# Designing a minibinder against Group-specific protein

The target is Group-specific protein: MAYRSDDYILLTTYYELLYTIEESLKYLDEIEKDFAKTEGDRIFNDLIHAFFHLETTHPLLLSIIENEHFAKTIRSFDQIFLSFDILAFYTFPSNHFQSFLTSYFIPEYRKWMDEIHACMRPYVIH

The starting binder is: MSAKEIIKRLLRFFKRLRKRLDKKGASEELKARYKKSFLEAAVKHYLKDDPEAQKEFEEILKKE

Here is the predicted structure of the unmutated complex.
Amino acid sequence: MAYRSDDYILLTTYYELLYTIEESLKYLDEIEKDFAKTEGDRIFNDLIHAFFHLETTHPLLLSIIENEHFAKTIRSFDQIFLSFDILAFYTFPSNHFQSFLTSYFIPEYRKWMDEIHACMRPYVIH
Amino acid sequence: MSAKEIIKRLLRFFKRLRKRLDKKGASEELKARYKKSFLEAAVKHYLKDDPEAQKEFEEILKKE
Repeated sequence: MAYRSDDYILLTTYYELLYTIEESLKYLDEIEKDFAKTEGDRIFNDLIHAFFHLETTHPLLLSIIENEHFAKTIRSFDQIFLSFDILAFYTFPSNHFQSFLTSYFIPEYRKWMDEIHACMRPYVIH
Repeated sequence: MSAKEIIKRLLRFFKRLRKRLDKKGASEELKARYKKSFLEAAVKHYLKDDPEAQKEFEEILKKE
């Protein structure tokens, strides 16, 4: 629809990006060690760009969703971004990379994403 | 990573963001708000200690 409001564009773009990130993380989690290093590096670079996109959108979202719990959850994104930097410290593929991704990062990202989705649901559901 | 490489990477990311906004039918006002927020995030994460790079990237974004 060519006449979508800016608020709807913000909400839907952000909502879609959260899922795209989750799918990319699942793909990294499923990559076998014999995958080419270049493919893993490309996906990881895409994730860096995606997290930066989330960061860019957060100030605009806070002007739409006036909810204290949402604001706290958005601010906790700094911990997610910091954890992603720690993951980048490990070289892909490696046991340390895979262990941190599987055992810590994906669970923490999903918890954060689920809280965000719950806050956003009233604004994206009719 | 050099400032030149960082700016090249940031510009590639901004063009991807603008393409997505254009596809969704974003207003010029929304695109301007995103440009401002993008610059602030770029300074925070990549250009914090490099005022010349900040100025260079800001000038590049004005053309977008």

All structures and all effects of mutations described here are computed predictions, not laboratory measurements.

## The helical face near target F52 and T56

Step 1. What does Y34H+Y46M do to the binder's second helix? Y34 lies against target L10, T56, T57 and L60 and hydrogen-bonds to T57, while Y46 rests on target F52.

Result: A large predicted loss, with no reliable placement of the binder. Both replacements are smaller and may leave gaps, but either could be responsible.

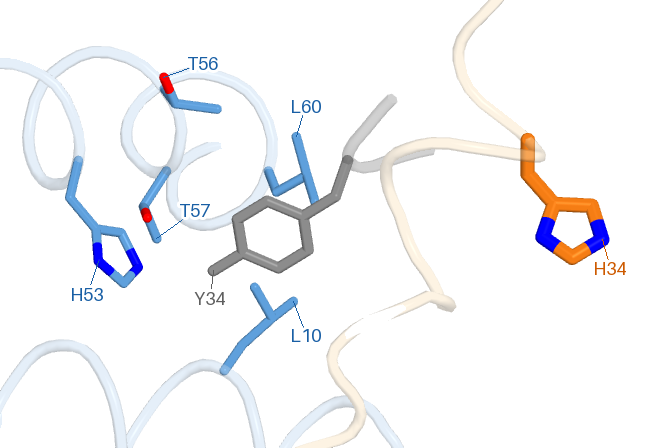
Y34H overlaid on the baseline pose near target L10, T56, T57 and L60, with the old side chain gray, the new one orange and target residues blue. In every panel, a dashed line is a polar contact in that particular model; the text goes by what most predictions agree on, which may be fewer bonds.

Step 2. On the same helix, F38 contacts target F52. How does F38H fare?

Result: The predicted loss is large, and the binding mode becomes uncertain. Histidine is smaller and more polar, so it probably makes a poorer partner for the target's hydrophobic ring.

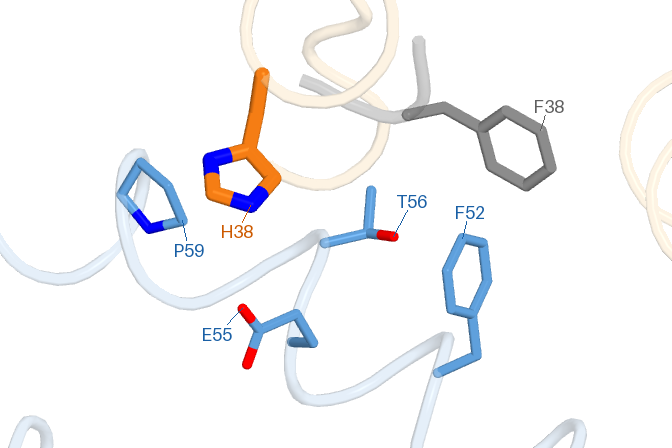
F38H overlaid on the baseline pose near target F52 and T56.

Step 3. What about R20D+A41K? R20, on the first helix, leans on target T13, and A41, on the second, touches target F52.

Result: A predicted gain, making this the baseline. D20 only grazes target T13 and H53. K41 keeps F52 and reaches target E55 and P59, although binder K44 loses its salt bridge to E55. Lysine's reach and positive charge plausibly suit this spot, but the mutations cannot be credited separately.

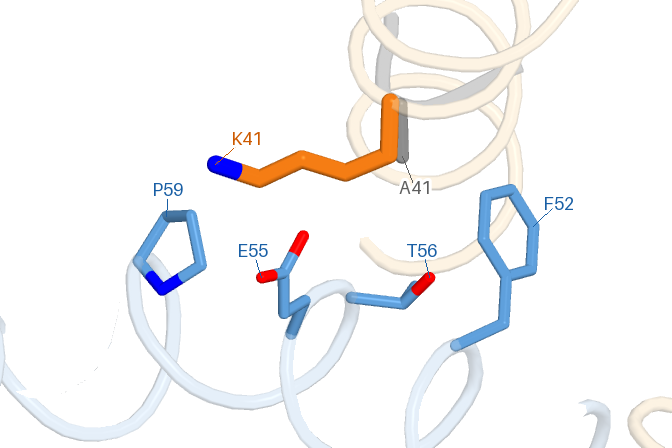
A41K beside target F52, E55 and P59.

## The loop and its flanking helices

Step 4. In the binder's loop, A26 brushes target D6 and I9, and S27 hydrogen-bonds to D6 through backbone and side chain. What follows from A26D+S27H?

Result: No dependable pose emerges, a large predicted loss. Aspartate may repel target D6, or histidine may be unable to reproduce serine's close hydrogen bonding.

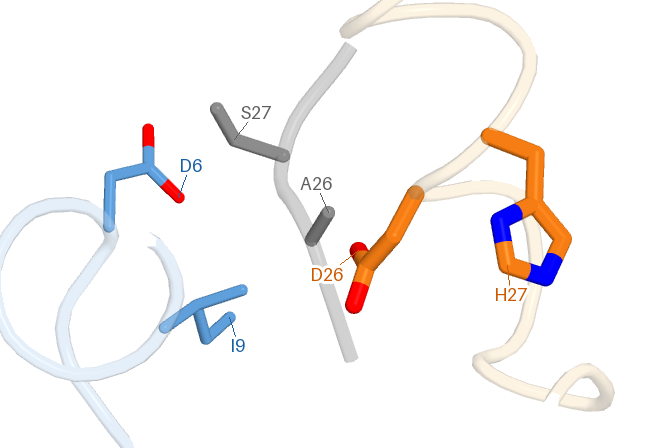
A26D+S27H overlaid on the baseline pose near target D6 and I9.

Step 5. How does R9W+G25V compare? R9, on the first helix, hydrogen-bonds to target N45, and G25, in the loop, hardly meets target I9.

Result: This is a large predicted loss, with the binder's position unresolved. A branched residue may strain a turn that needs glycine's flexibility, though the bulky tryptophan could also be responsible.

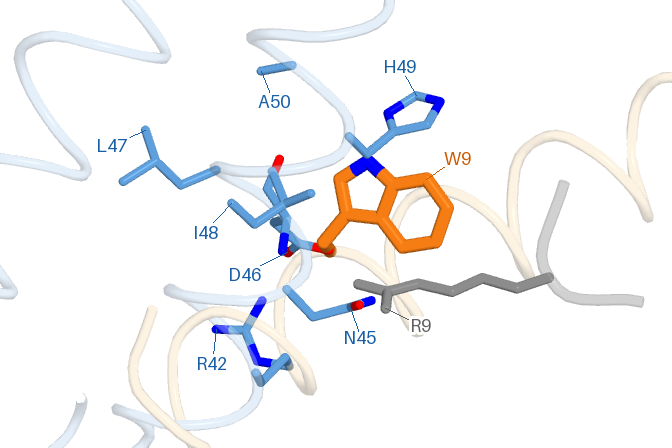
R9W overlaid on the baseline pose near target N45, I48 and H49.

Step 6. S37, on the second helix, sits against target T56 and hydrogen-bonds to its backbone. What happens with S37A?

Result: A predicted loss. A37 only skims target T56 and P59, and binder H45 lets go of target E55. Some packing appears elsewhere, but apparently too little to make up for the hydroxyl's hydrogen bond.

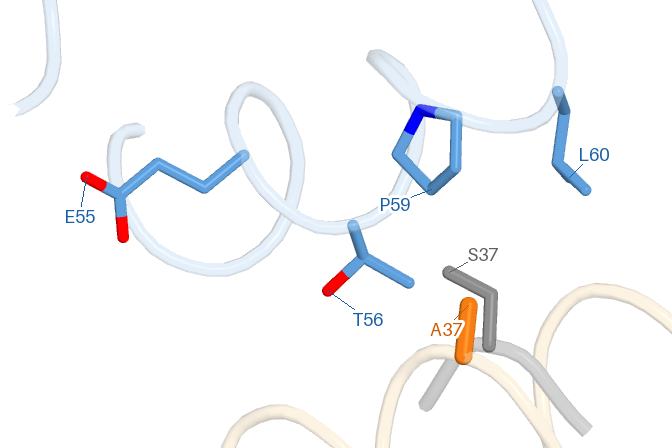
A37 replacing S37 beside target T56 and P59.

Step 7. One turn earlier, R33 lies along target L60 and hydrogen-bonds to S63. What is the effect of R33M?

Result: The prediction is essentially unchanged, and the baseline keeps R33. Methionine retains the L60 contact without the hydrogen bond, while binder F13 and F38 pick up packing. The bond to S63 therefore seems dispensable.

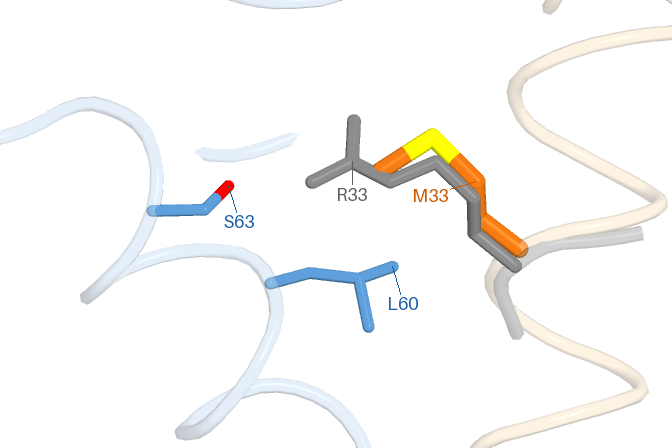
R33M beside target L60 and S63.

## Around target H49, F52 and E55

Step 8. F13, on the first helix, now touches target I48 and H49. Where does F13M lead?

Result: To a predicted gain, and M13 joins the baseline. It nestles against target H49 and F52, while binder F38 reaches target T56 and K41 forms a salt bridge with E55. A flexible hydrophobic chain may settle here more easily than a rigid ring.

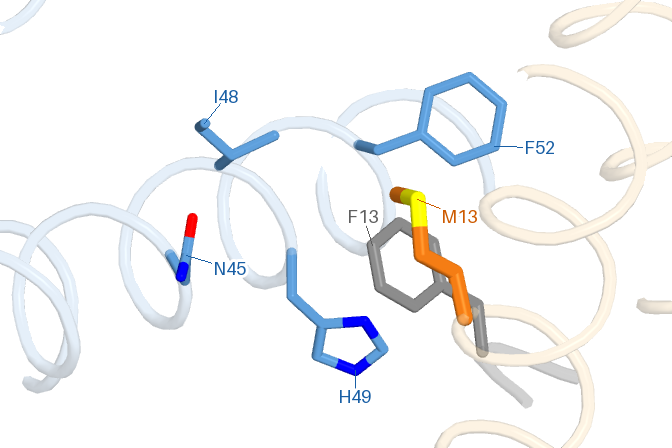
F13M among target I48, H49 and F52.

Step 9. What does G25I+Y46K bring? G25 makes only glancing contact with target I9, whereas Y46 now meets target F52, D85 and F89 and hydrogen-bonds to D85.

Result: The complex has no trustworthy arrangement, and the predicted loss is large. As in steps 1 and 5, losing the tyrosine or the loop glycine may be costly, but neither mutation is tested alone.

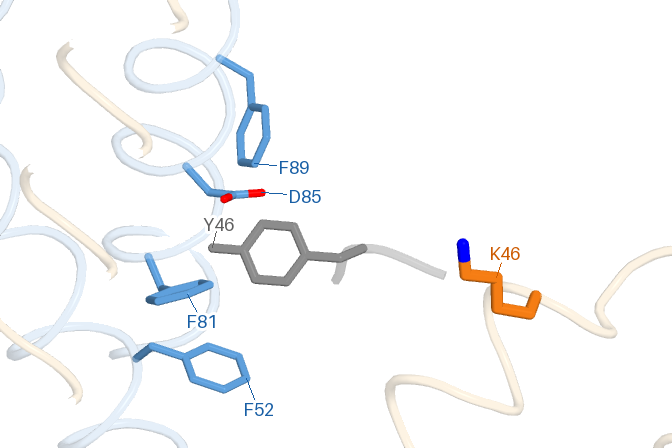
Y46K overlaid on the baseline pose near target F52, D85 and F89.

Step 10. Binder K41 spans target F52, E55 and P59, forming a salt bridge with E55. What if K41E reverses its charge?

Result: The reversal gives a predicted loss. E41 still touches target F52 and E55, but now places one negative charge beside another. Repulsion replacing attraction is the likely cause, which fits lysine's part in step 3.

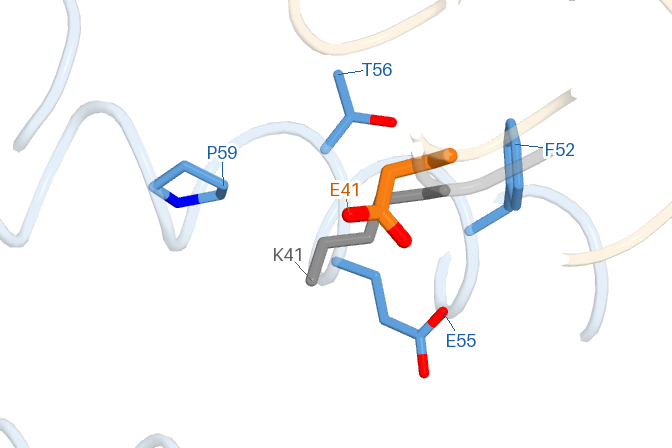
K41E beside target F52, E55 and P59.

Step 11. Binder M13 rests on target H49 and F52. How does M13A perform?

Result: A large predicted loss. Alanine keeps only F52, and farther away binder K44 and H45 lose contacts with target D78, E55 and F81. Taken with step 8, this suggests that the position needs enough length to reach H49, and flexibility as well.

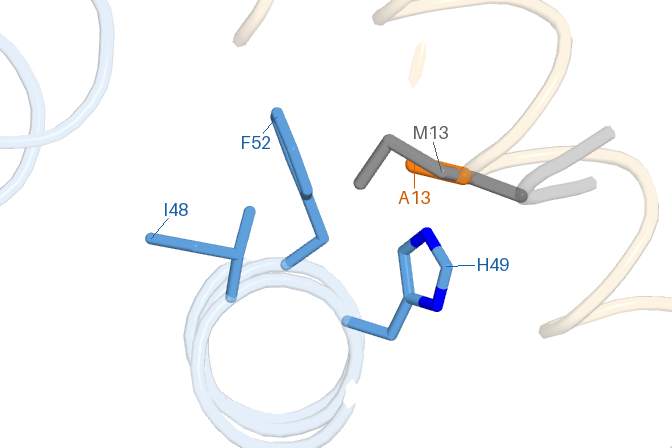
M13A beside target H49 and F52.

## The D6 patch and the target's histidines

Step 12. L30, early in the second helix, contacts target D6 and I9. What comes of L30M?

Result: The predicted loss is large. M30 touches target D6 and L10 instead, and binder Y46 parts from target F89. These modest shifts do not explain the size of the loss, though leucine's branched shape may fit better.

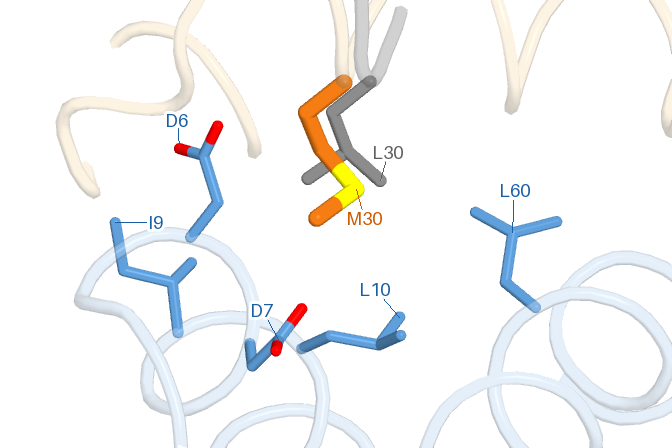
L30M among target D6, I9 and L10.

Step 13. L17, on the first helix, lies against target H53 and T56. What does L17D change?

Result: It yields a predicted gain and enters the baseline. D17 packs against target H49 and H53 and hydrogen-bonds to both. Binder Y34 also bonds to H53, while K24 trades its salt bridge with target E16 for a hydrogen bond to T13. The histidines probably favor a carboxylate because it accepts hydrogen bonds, which leucine's side chain cannot.

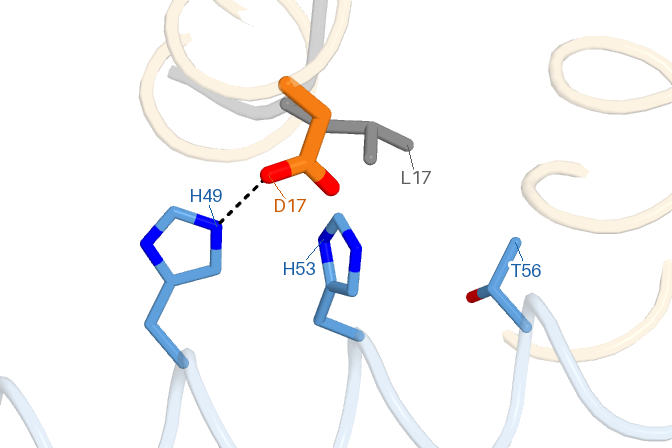
L17D beside target H49, H53 and T56.

Step 14. By now binder R9 only brushes target N45 and I48, as A26 does target D6 and I9. How does R9Y+A26I turn out?

Result: No appreciable predicted change, so neither mutation is kept. Y9 scarcely reaches target I48. I26 packs against target D6 and I9, but binder D17 loses its hold on target H53, so the effects may cancel.

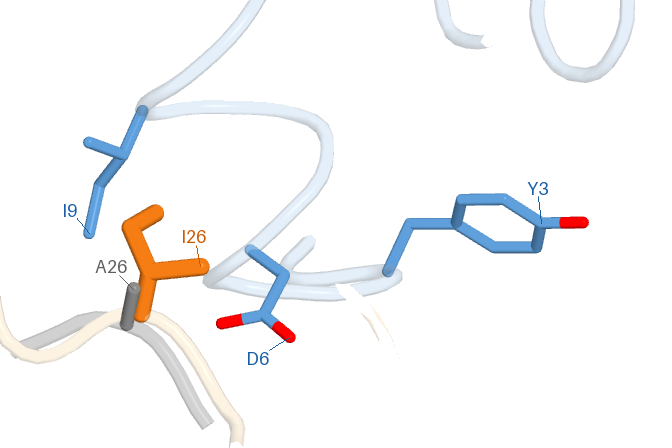
A26I near target Y3, D6 and I9.

Step 15. Binder L30 now sits on target D6 and L10. What does L30V do?

Result: Valine brings a predicted loss. It touches the same residues, though the distant salt bridge between binder K41 and target E55 disappears. With methionine also losing, leucine's particular length and shape seem to matter.

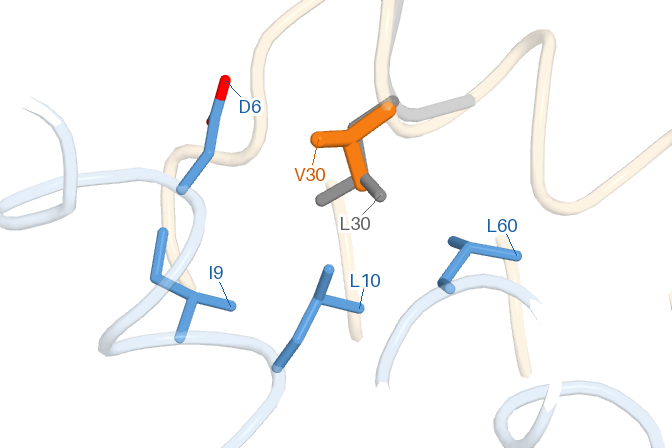
L30V near target D6, I9 and L10.

Step 16. What about L10A+S27D? Binder L10, on the first helix, has no consistent target contact at this point, and S27 still hydrogen-bonds to target D6.

Result: A predicted loss. A10 makes no lasting contact either. D27 gives up the hydrogen bonds, and both it and binder E29 sit near the like-charged target D6. Repulsion is plausible, although shrinking L10 could also loosen the binder's own core.

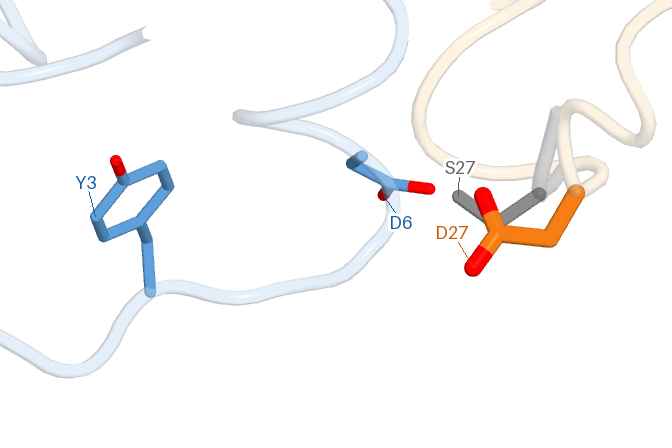
S27D beside target Y3 and D6.

Step 17. Binder D17 hydrogen-bonds to target H49 and H53, and R33 contacts target L60 and S63. What is the effect of D17E+R33K?

Result: Together they give a large predicted loss. E17 touches H53 but bonds to neither histidine, K33 hardly reaches L60, and binder M13 and R16 lose contacts with target H49. Since R33M was tolerated, glutamate's extra length is the likelier cause, though lysine is not ruled out.

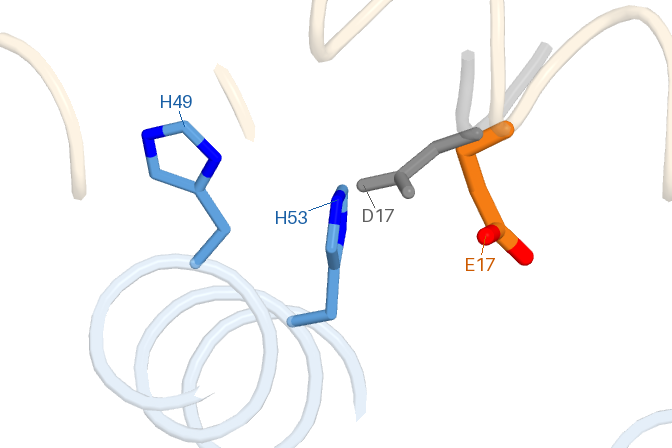
D17E beside target H49 and H53.

## What this target wants

The best design carries F13M+L17D+R20D+A41K, a large predicted gain over the start, with a confidently modelled interface: MSAKEIIKRLLRMFKRDRKDLDKKGASEELKARYKKSFLEKAVKHYLKDDPEAQKEFEEILKKE

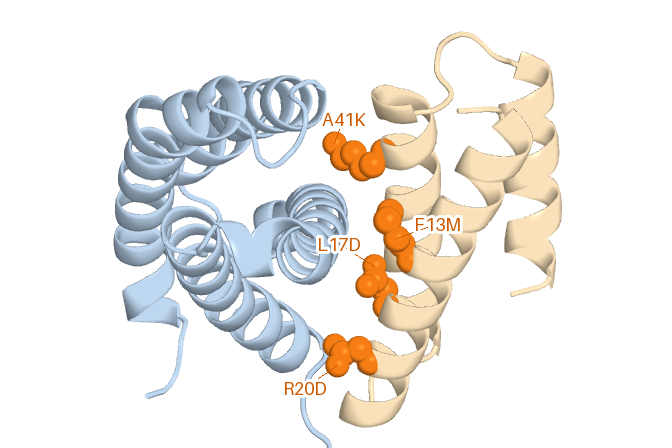
The final complex, with the target pale blue, the binder pale orange and the side chains that differ from the start as orange spheres.

At the center, the predictions favor hydrophobic cover for target F52: a flexible methionine at binder position 13 and phenylalanine at 38. The target's histidines H49 and H53 are best served by a short aspartate at 17. Its acidic E55 and D78 are met by lysines at 41 and 44, with binder H45 also bonding to E55.

The predictions also favor serine at binder position 37, bonding to the backbone of target T56, and leucine at 30, against target D6 and L10. Binder G25, S27, Y34 and Y46 appear worth keeping, though each was changed only alongside another residue. Position 33 tolerates methionine, and positions 9 and 26 tolerate tyrosine and isoleucine together.

The changes to avoid, by these predictions, are negative charge beside target E55 and probably D6, alanine at binder position 13 or 37, histidine at 38, methionine or valine at 30, and probably a longer acid at 17.